Fitting a helical minibinder to ATP synthase factor B

How does a small protein hold on to an oily helix that runs into a polar loop? Leucines and aromatic rings offer surface to bury, while backbone groups need hydrogen-bond partners to replace any water they lose. That is the problem posed by our target, mitochondrial ATP synthase regulatory component factor B from braconid wasps.

Here is the target sequence: MFELLRQGLSTSRRPLFYWLTAVFNSVSKKRIKEVGPDIACAEWLLRNGASVKWKNSTNYSNDYNSLVANVDMTKKIQGVDATDSGISHDGFPHFENCKFIEDMKLVNCVYIGDNALDHLDLLESSLKNLEISNCGNVTDKGLGSLKKLSNLKILKLSKLQAIQDLKMAQNNLTKSLPNCQIIIE

Our starting binder has 63 residues, with two helices joined by a loop: MSKELKELIFLLHLFKIFIDYVKELEETDDDNKKFYKEVLKQLKKDVEEIIKKAEEAIRRANQ

This is the structural model for those sequences.
């Protein structure tokens, strides 16, 4: 009896999890206009389980309720820690006009693939430190998109199971980003 | 038995919280209004299926 009920609940939870991910990664142009690009981006990141570091702050914050209750449009995102978060490429347009993001961690992000990495060019002017680890949908093509990040200083790559030729990818990135330290594994 | 029933009730509360959130988005986010309407339609069907399965499981447990 309980195993049958548990199987039924498991099936039902998959639809909820799917819709939760889809809704939480939606972009609202109205909201961006109301609170500015940095606050709207932070709202998206935090509702999906990521954390942000504000410019001139030393700590990462994950307090969604405080963020939405006390909107401060002077705050600018400097760092993004998306470890174990539900962010997907659908939400990456939020990075548009976020001018101060220097640090990003994409660690254990099940919904991050090549299309999400294509969107990182929105951060070309500011992004300096990027870590991508254990994102199973990232392929050699996605890594190729990182060549556009001309201000990148440190690129950390690890546990990328869908990469076919990691040595070639590293060589191509080193050629395109000669001032970037590329750390693998 | 009461543990599994508590888990079902908790799941239904999660659906209610999420449905209320999506309803608010439908009212305030004009950019995605059609999408939120479709989400609400699908969530209603999912809740009905959960309730139906739970009622069946409760009936069998009481035999």
């Amino acid at each position: 009896m309980f195993e049958l009920l548990r199987q039924g609940l498991s099936t039902s939870r998959r639809p909820l999890f799917y819709w939760l991910t889809a809704v939480f990664n939606s972009v609202s142009k109205k909201r961006i206009k109301e609170v500015g690009p940095d606050i709207a981006c932070a709202e998206w990141l935090l509702r999906n389980g990521a954390s942000v570091k504000w410019k001139n702050s030393t700590n990462y914050s994950n307090d969604y309720n405080s963020l939405v209750a006390n909107v401060d449009m002077t705050k600018k995102i400097q760092g993004v820690d998306a470890t174990d978060s539900g962010i997907s490429h659908d939400g990456f347009p939020h990075f548009e006009n976020c001018k101060f993001i220097e640090d990003m961690k994409l660690v254990n992000c099940v919904y991050i693939g090549d299309n999400a990495l294509d969107h990182l060019d929105l951060l070309e002017s500011s992004l300096k430190n990027l870590e991508i680890s254990n994102c199973g949908n990232v392929t050699d093509k996605g890594l190729g998109s990182l060549k556009k990040l001309s201000n990148l200083k440190i690129l950390k790559l690890s546990k990328l199971q869908a990469i076919q030729d990691l040595k070639m990818a590293q060589n191509n990135l080193t050629k395109s980003l000669p001032n970037c330290q590329i750390i693998i594994e | 038995m009461s543990k599994e029933l508590k888990e079902l009730i908790f799941l239904l509360h999660l659906f209610k919280i999420f449905i209320d959130y999506v309803k608010e988005l439908e009212e305030t986010d004009d950019d995605n209004k059609k999408f939120y309407k479709e989400v609400l339609k699908q969530l209603k069907k999912d809740v009905e299926e959960i309730i139906k399965k739970a009622e069946e499981a409760i009936r069998r447990a009481n035999q």

Every structure and every effect on binding described here is predicted by computation, and none is measured in a laboratory. Each round mutates the running best and is compared with it, beginning with this starting design.

Round one is L11F, in the binder's first helix, where leucine rests against the target's Arg13. The mutation is predicted to impair binding severely. The variant cannot be placed reliably on the target, so its contacts are unknown. Perhaps a rigid ring fits less easily than leucine along the arginine's carbon chain. We keep Leu11.

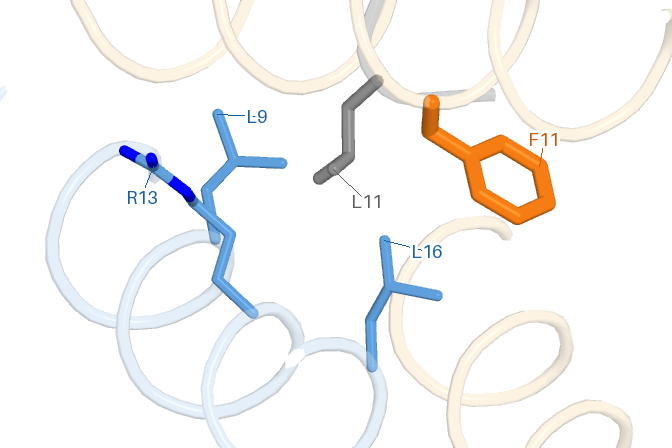
L11F, laid onto the earlier design's pose near target Leu9, Arg13 and Leu16, with the old side chain gray, the new one orange and target residues blue. Dashes in these pictures mark polar contacts in a single prediction; the discussion ignores those that don't recur across predictions.

Further along that helix, V22L lengthens a valine that meets the target's Val23. This is predicted to impair binding, and no dependable complex emerges. Both side chains are hydrophobic, so size or shape is the likely difficulty, and the valine stays.

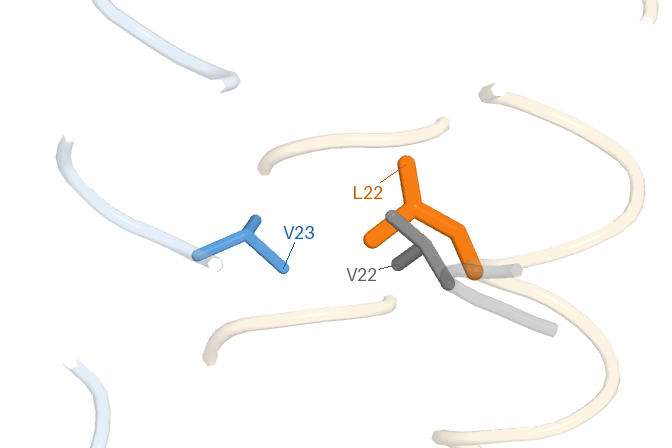
The binder's V22L mutation beside target Val23.

Round three moves to the second helix with D46L, replacing an aspartate that only grazes the target's Pro15 and Trp19. Leucine here is predicted to impair binding and is set aside. The binder's placement becomes uncertain. A position at the rim may remain largely in water, where a charge is more comfortable.

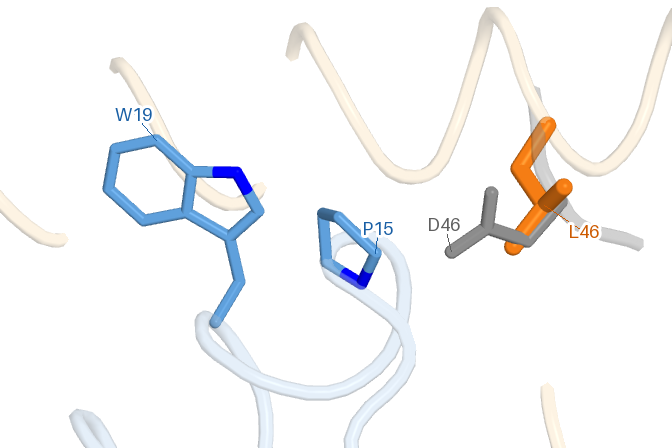
D46L with the target's Pro15 and Trp19.

D46I puts isoleucine in place of the same aspartate, on the fringe of target Pro15 and Trp19. The predicted impairment of binding is large, again without a trustworthy arrangement. Taken together, the two variants suggest that nonpolar neighbors alone do not make a hydrophobic pocket. Asp46 remains.

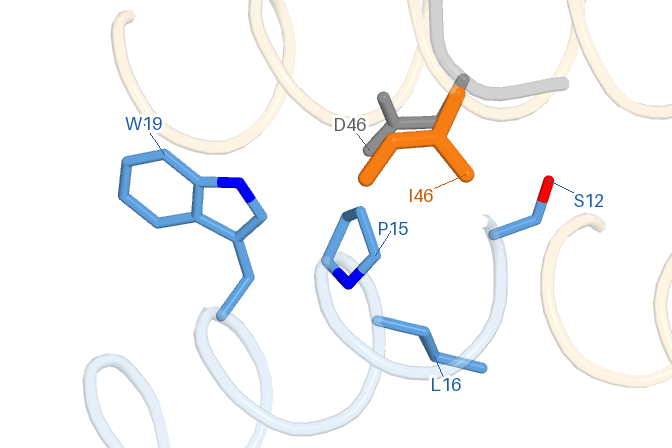
D46I superimposed on the earlier pose, with target Ser12, Pro15, Leu16 and Trp19.

In round five, E4F replaces a glutamate near the binder's amino terminus that has no lasting contact with the target. It is predicted to impair binding sharply, so we leave it behind. There is no reliable complex, and the old contacts offer no explanation. Exposing a ring where a charge used to be may be costly.

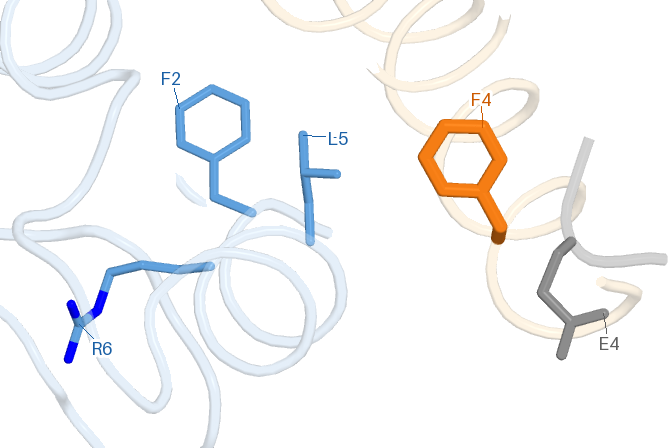
E4F with the target's Phe2, Leu5 and Arg6.

Now consider N32Y in the binder's loop, where asparagine hydrogen-bonds to the backbone of target Val27. Tyrosine is predicted to impair binding greatly, and the chains find no convincing fit. A short amide can probably reach that backbone in a way a bulky side chain cannot. We retain Asn32.

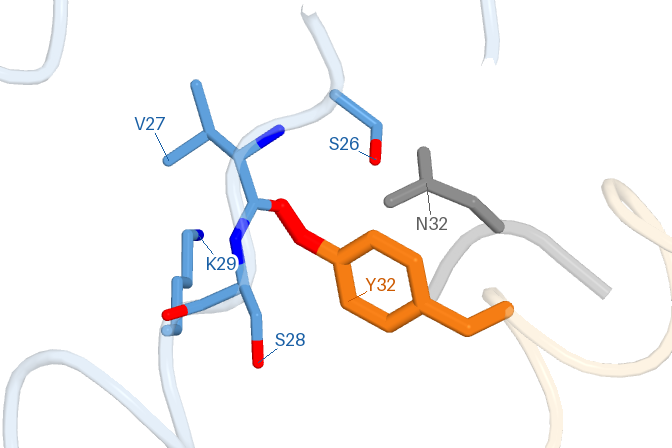
N32Y alongside target Ser26, Val27, Ser28 and Lys29.

Round seven, L25F, changes a leucine late in the first helix that just brushes the target's Val23. Binding is predicted to be badly impaired, and the mutation is dropped. With the placement unresolved, we can only infer that a ring is awkward here, either against the target or within the binder.

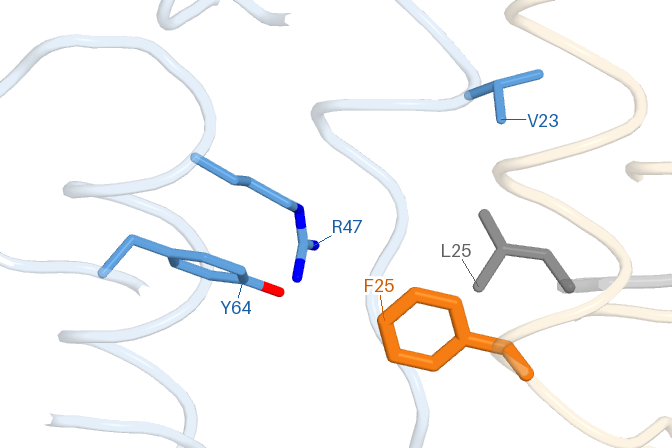
L25F with target Val23, Arg47 and Tyr64.

Round eight combines D31S and K53T. In the binder's loop, Asp31 hydrogen-bonds to the backbone of target Lys29 and Lys30 and leans on Lys29, while Lys53, in the second helix, has no regular target partner. The pair is predicted to impair binding severely and gives no reliable complex. Losing the carboxylate's hydrogen bonds is a plausible cause, but the mutations are not tested separately. Neither goes forward.

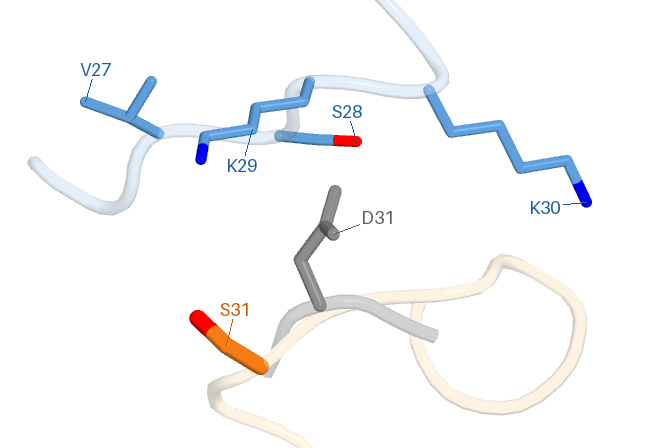
D31S overlaid on the earlier pose, beside target Val27, Ser28, Lys29 and Lys30.

Next comes V39M, at a second-helix valine that nestles against the target's Trp19 and Val23. The prediction is a large impairment of binding, with no settled docking. Methionine is longer and more flexible, and may overfill a space that suits valine. The running best is unchanged.

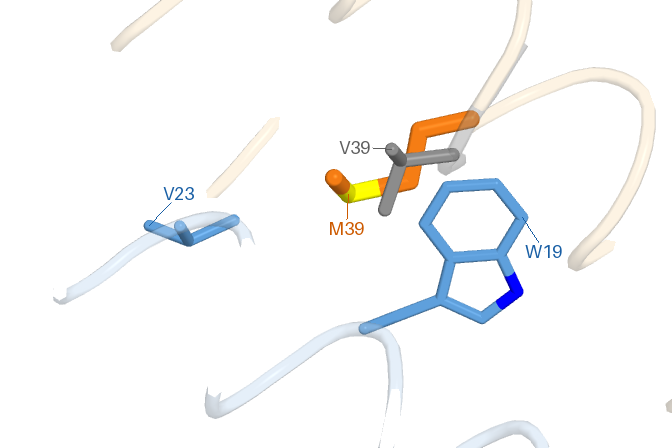
V39M with the target's Trp19 and Val23.

One turn back along that helix, F35S replaces a phenylalanine lying against target Ala22 and Val23. Serine is predicted to impair binding heavily, and its contacts cannot be established. A hydroxyl group is probably a poor substitute for a hydrocarbon ring over this nonpolar patch, so Phe35 stays.

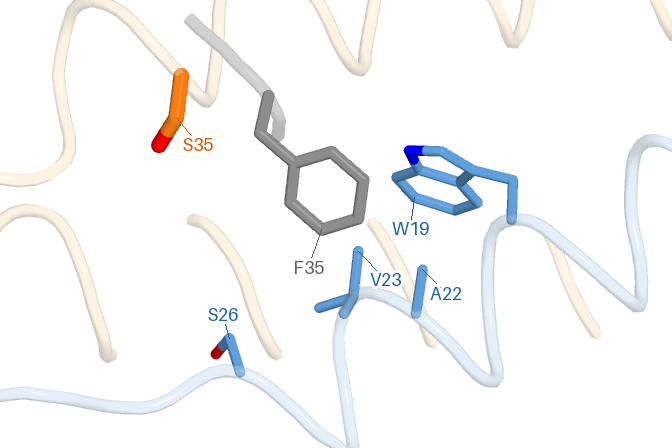
F35S near target Trp19, Ala22, Val23 and Ser26.

Round eleven pairs T28D with Q42L. Thr28 ends the binder's first helix and makes a backbone hydrogen bond to target Lys30, while Gln42, in the second helix, sits against target Trp19. Together they are predicted to impair binding greatly, leaving no credible arrangement. Aspartate might disturb the helix end, or leucine might fit the tryptophan poorly. We cannot separate the effects, and both are discarded.

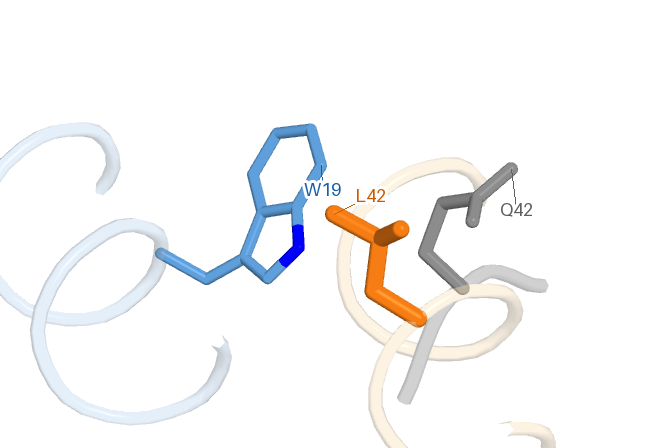
Q42L placed on the earlier pose, next to target Trp19.

In round twelve, F15Y adds a hydroxyl to a first-helix ring that lies on the target's Leu16. This is predicted to improve binding, and the variant becomes the running best. Tyrosine touches the same leucine, so the contacts do not explain the gain. Possibly the ring preserves the packing while its polar tip sits more comfortably in water.

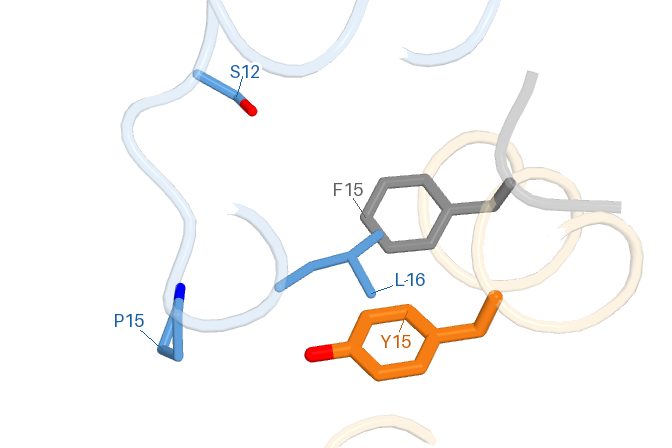
F15Y with target Ser12, Pro15 and Leu16.

On that background, F35Y makes the same chemical change to the binder ring covering target Ala22 and Val23. Here it is predicted to impair binding severely. The tyrosine only skims those residues and target Ser26. As with serine, a hydroxyl seems unwelcome, perhaps because it is costly to bury or displaces the ring. We keep the phenylalanine.

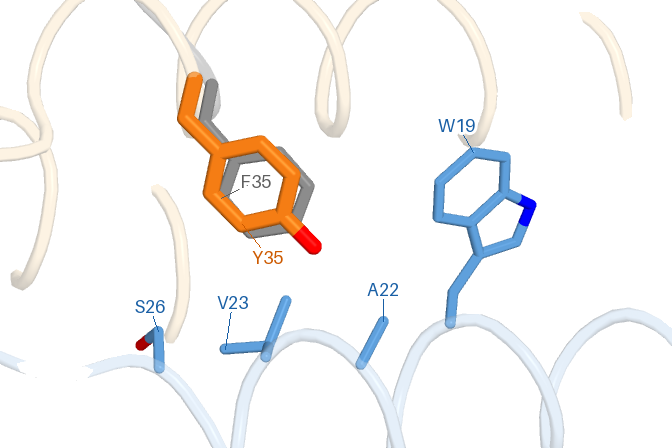
F35Y near target Trp19, Ala22, Val23 and Ser26.

Round fourteen is Q42N, shortening the binder glutamine that rests on target Trp19. Asparagine is predicted to improve binding and joins Tyr15 in the running best. It still lies against the tryptophan, so no new partner accounts for the result. A shorter amide may give up less freedom of motion when the complex forms.

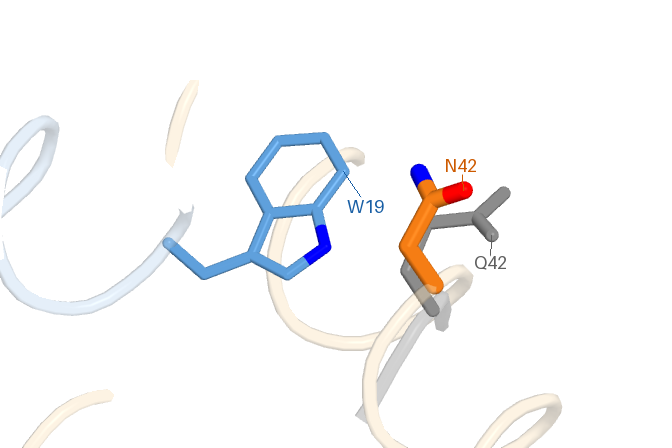
Q42N beside the target's Trp19.

With L25Y we return to the first-helix leucine in glancing contact with target Val23. The mutation is predicted to impair binding strongly, and the binder has no well-defined placement. Phenylalanine and tyrosine both fare poorly, which points toward aromatic bulk as the shared problem. Leu25 is retained.

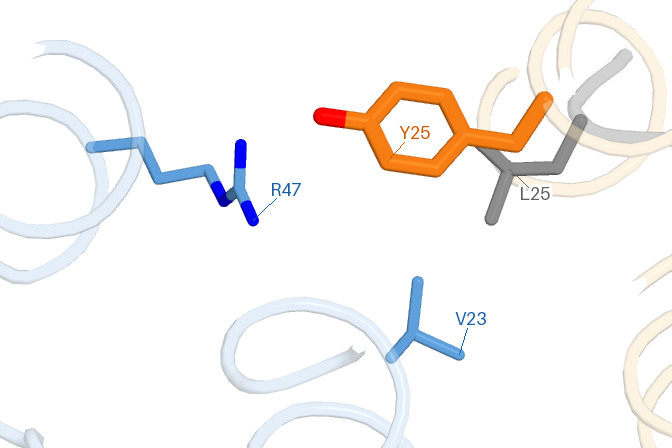
L25Y with target Val23 and Arg47.

Round sixteen, N32L, revisits the loop asparagine that bonds to the backbone of target Val27. Binding is predicted to be greatly impaired, with no dependable structure for the complex. Leucine is close to asparagine in size, but its side chain cannot hydrogen-bond. Alongside the tyrosine result, this suggests that the amide itself matters, and it stays.

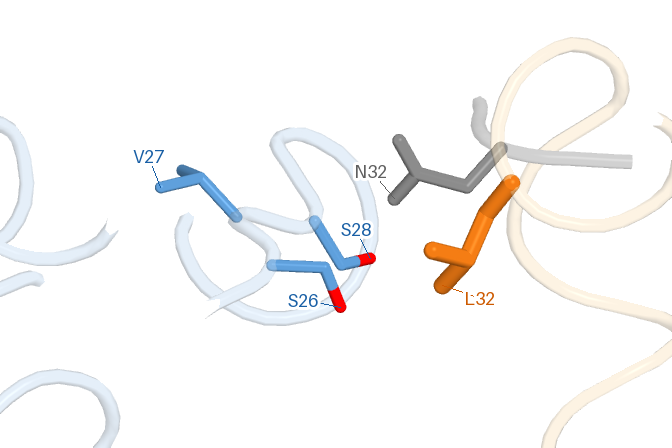
N32L mapped onto the earlier pose, with target Ser26, Val27 and Ser28.

Round seventeen brings E38F and I50V, both in the second helix, where neither original residue touches the target consistently. The combination is predicted to improve binding, and both are carried forward. The binder's Phe38 now rests against target Trp19, while its Val50 still has no steady contact. Extra aromatic packing is an attractive explanation, although neither mutation is tested alone and valine could act through the binder's own fold.

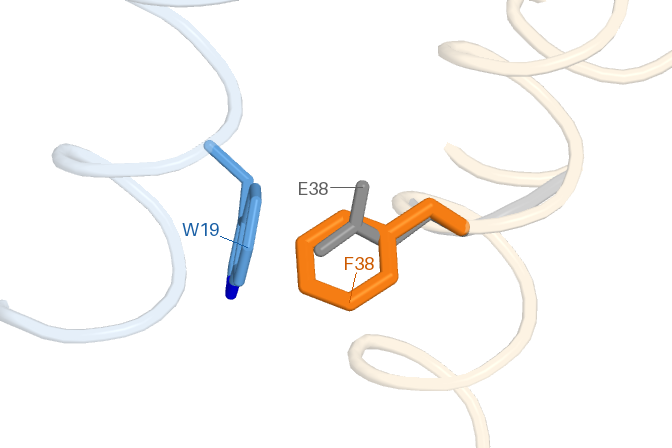
E38F beside the target's Trp19.

The best design overall carries F15Y, E38F, Q42N and I50V. It is predicted to bind far better than the start, and its interface is modelled with confidence. Its sequence is: MSKELKELIFLLHLYKIFIDYVKELEETDDDNKKFYKFVLKNLKKDVEEVIKKAEEAIRRANQ

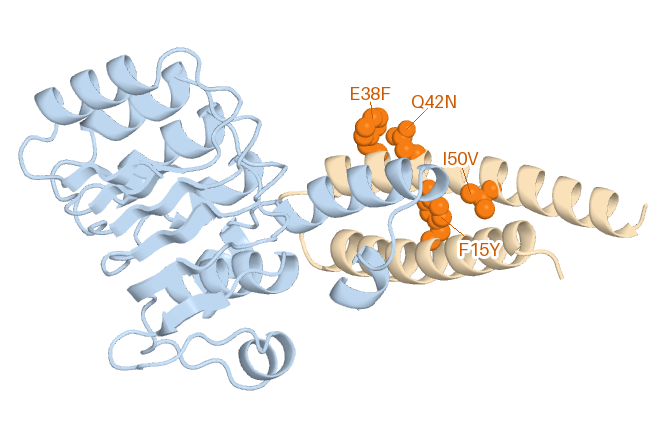
The whole final complex, with the target pale blue, the binder pale orange and side chains that differ from the start as orange spheres.

So what does this target want from a binder? Along its helical stretch, the predictions favor a closely fitted, largely hydrophobic face. From the binder's first helix, Phe10, Leu11 and Leu14 together cover target Leu4, Leu5, Ser12, Arg13 and Leu16. The binder's Phe18 spans target Leu16, Trp19, Leu20 and Val23, while its Ile17 and Tyr21 reach target Met1, with the tyrosine also meeting target Phe24. Where alternatives are tested, the preferences are leucine at binder positions 11 and 25, tyrosine at 15 and compact valine at 22.

On the second helix, the predictions favor phenylalanine at 35 over target Ala22 and Val23. Around target Trp19 they favor a small nonpolar valine at 39 and a short amide at 42, accompanied by the binder's Leu43 and Phe38, the latter supported only together with Val50.

Toward the target's loop, the favored chemistry is polar. The binder's Asp31 and Asn32 hydrogen-bond to target backbone, and its Thr28, Asp29 and Tyr36 bond to target Lys30, Ser28 and Ser26, respectively.

The predictions argue against removing the amide at binder position 32, placing rings at 4, 11 or 25, lengthening the valines at 22 or 39, putting a hydroxyl at 35, or making position 46 hydrophobic. They favor nonpolar side chains sized to the available space, with short polar groups facing the target's exposed backbone.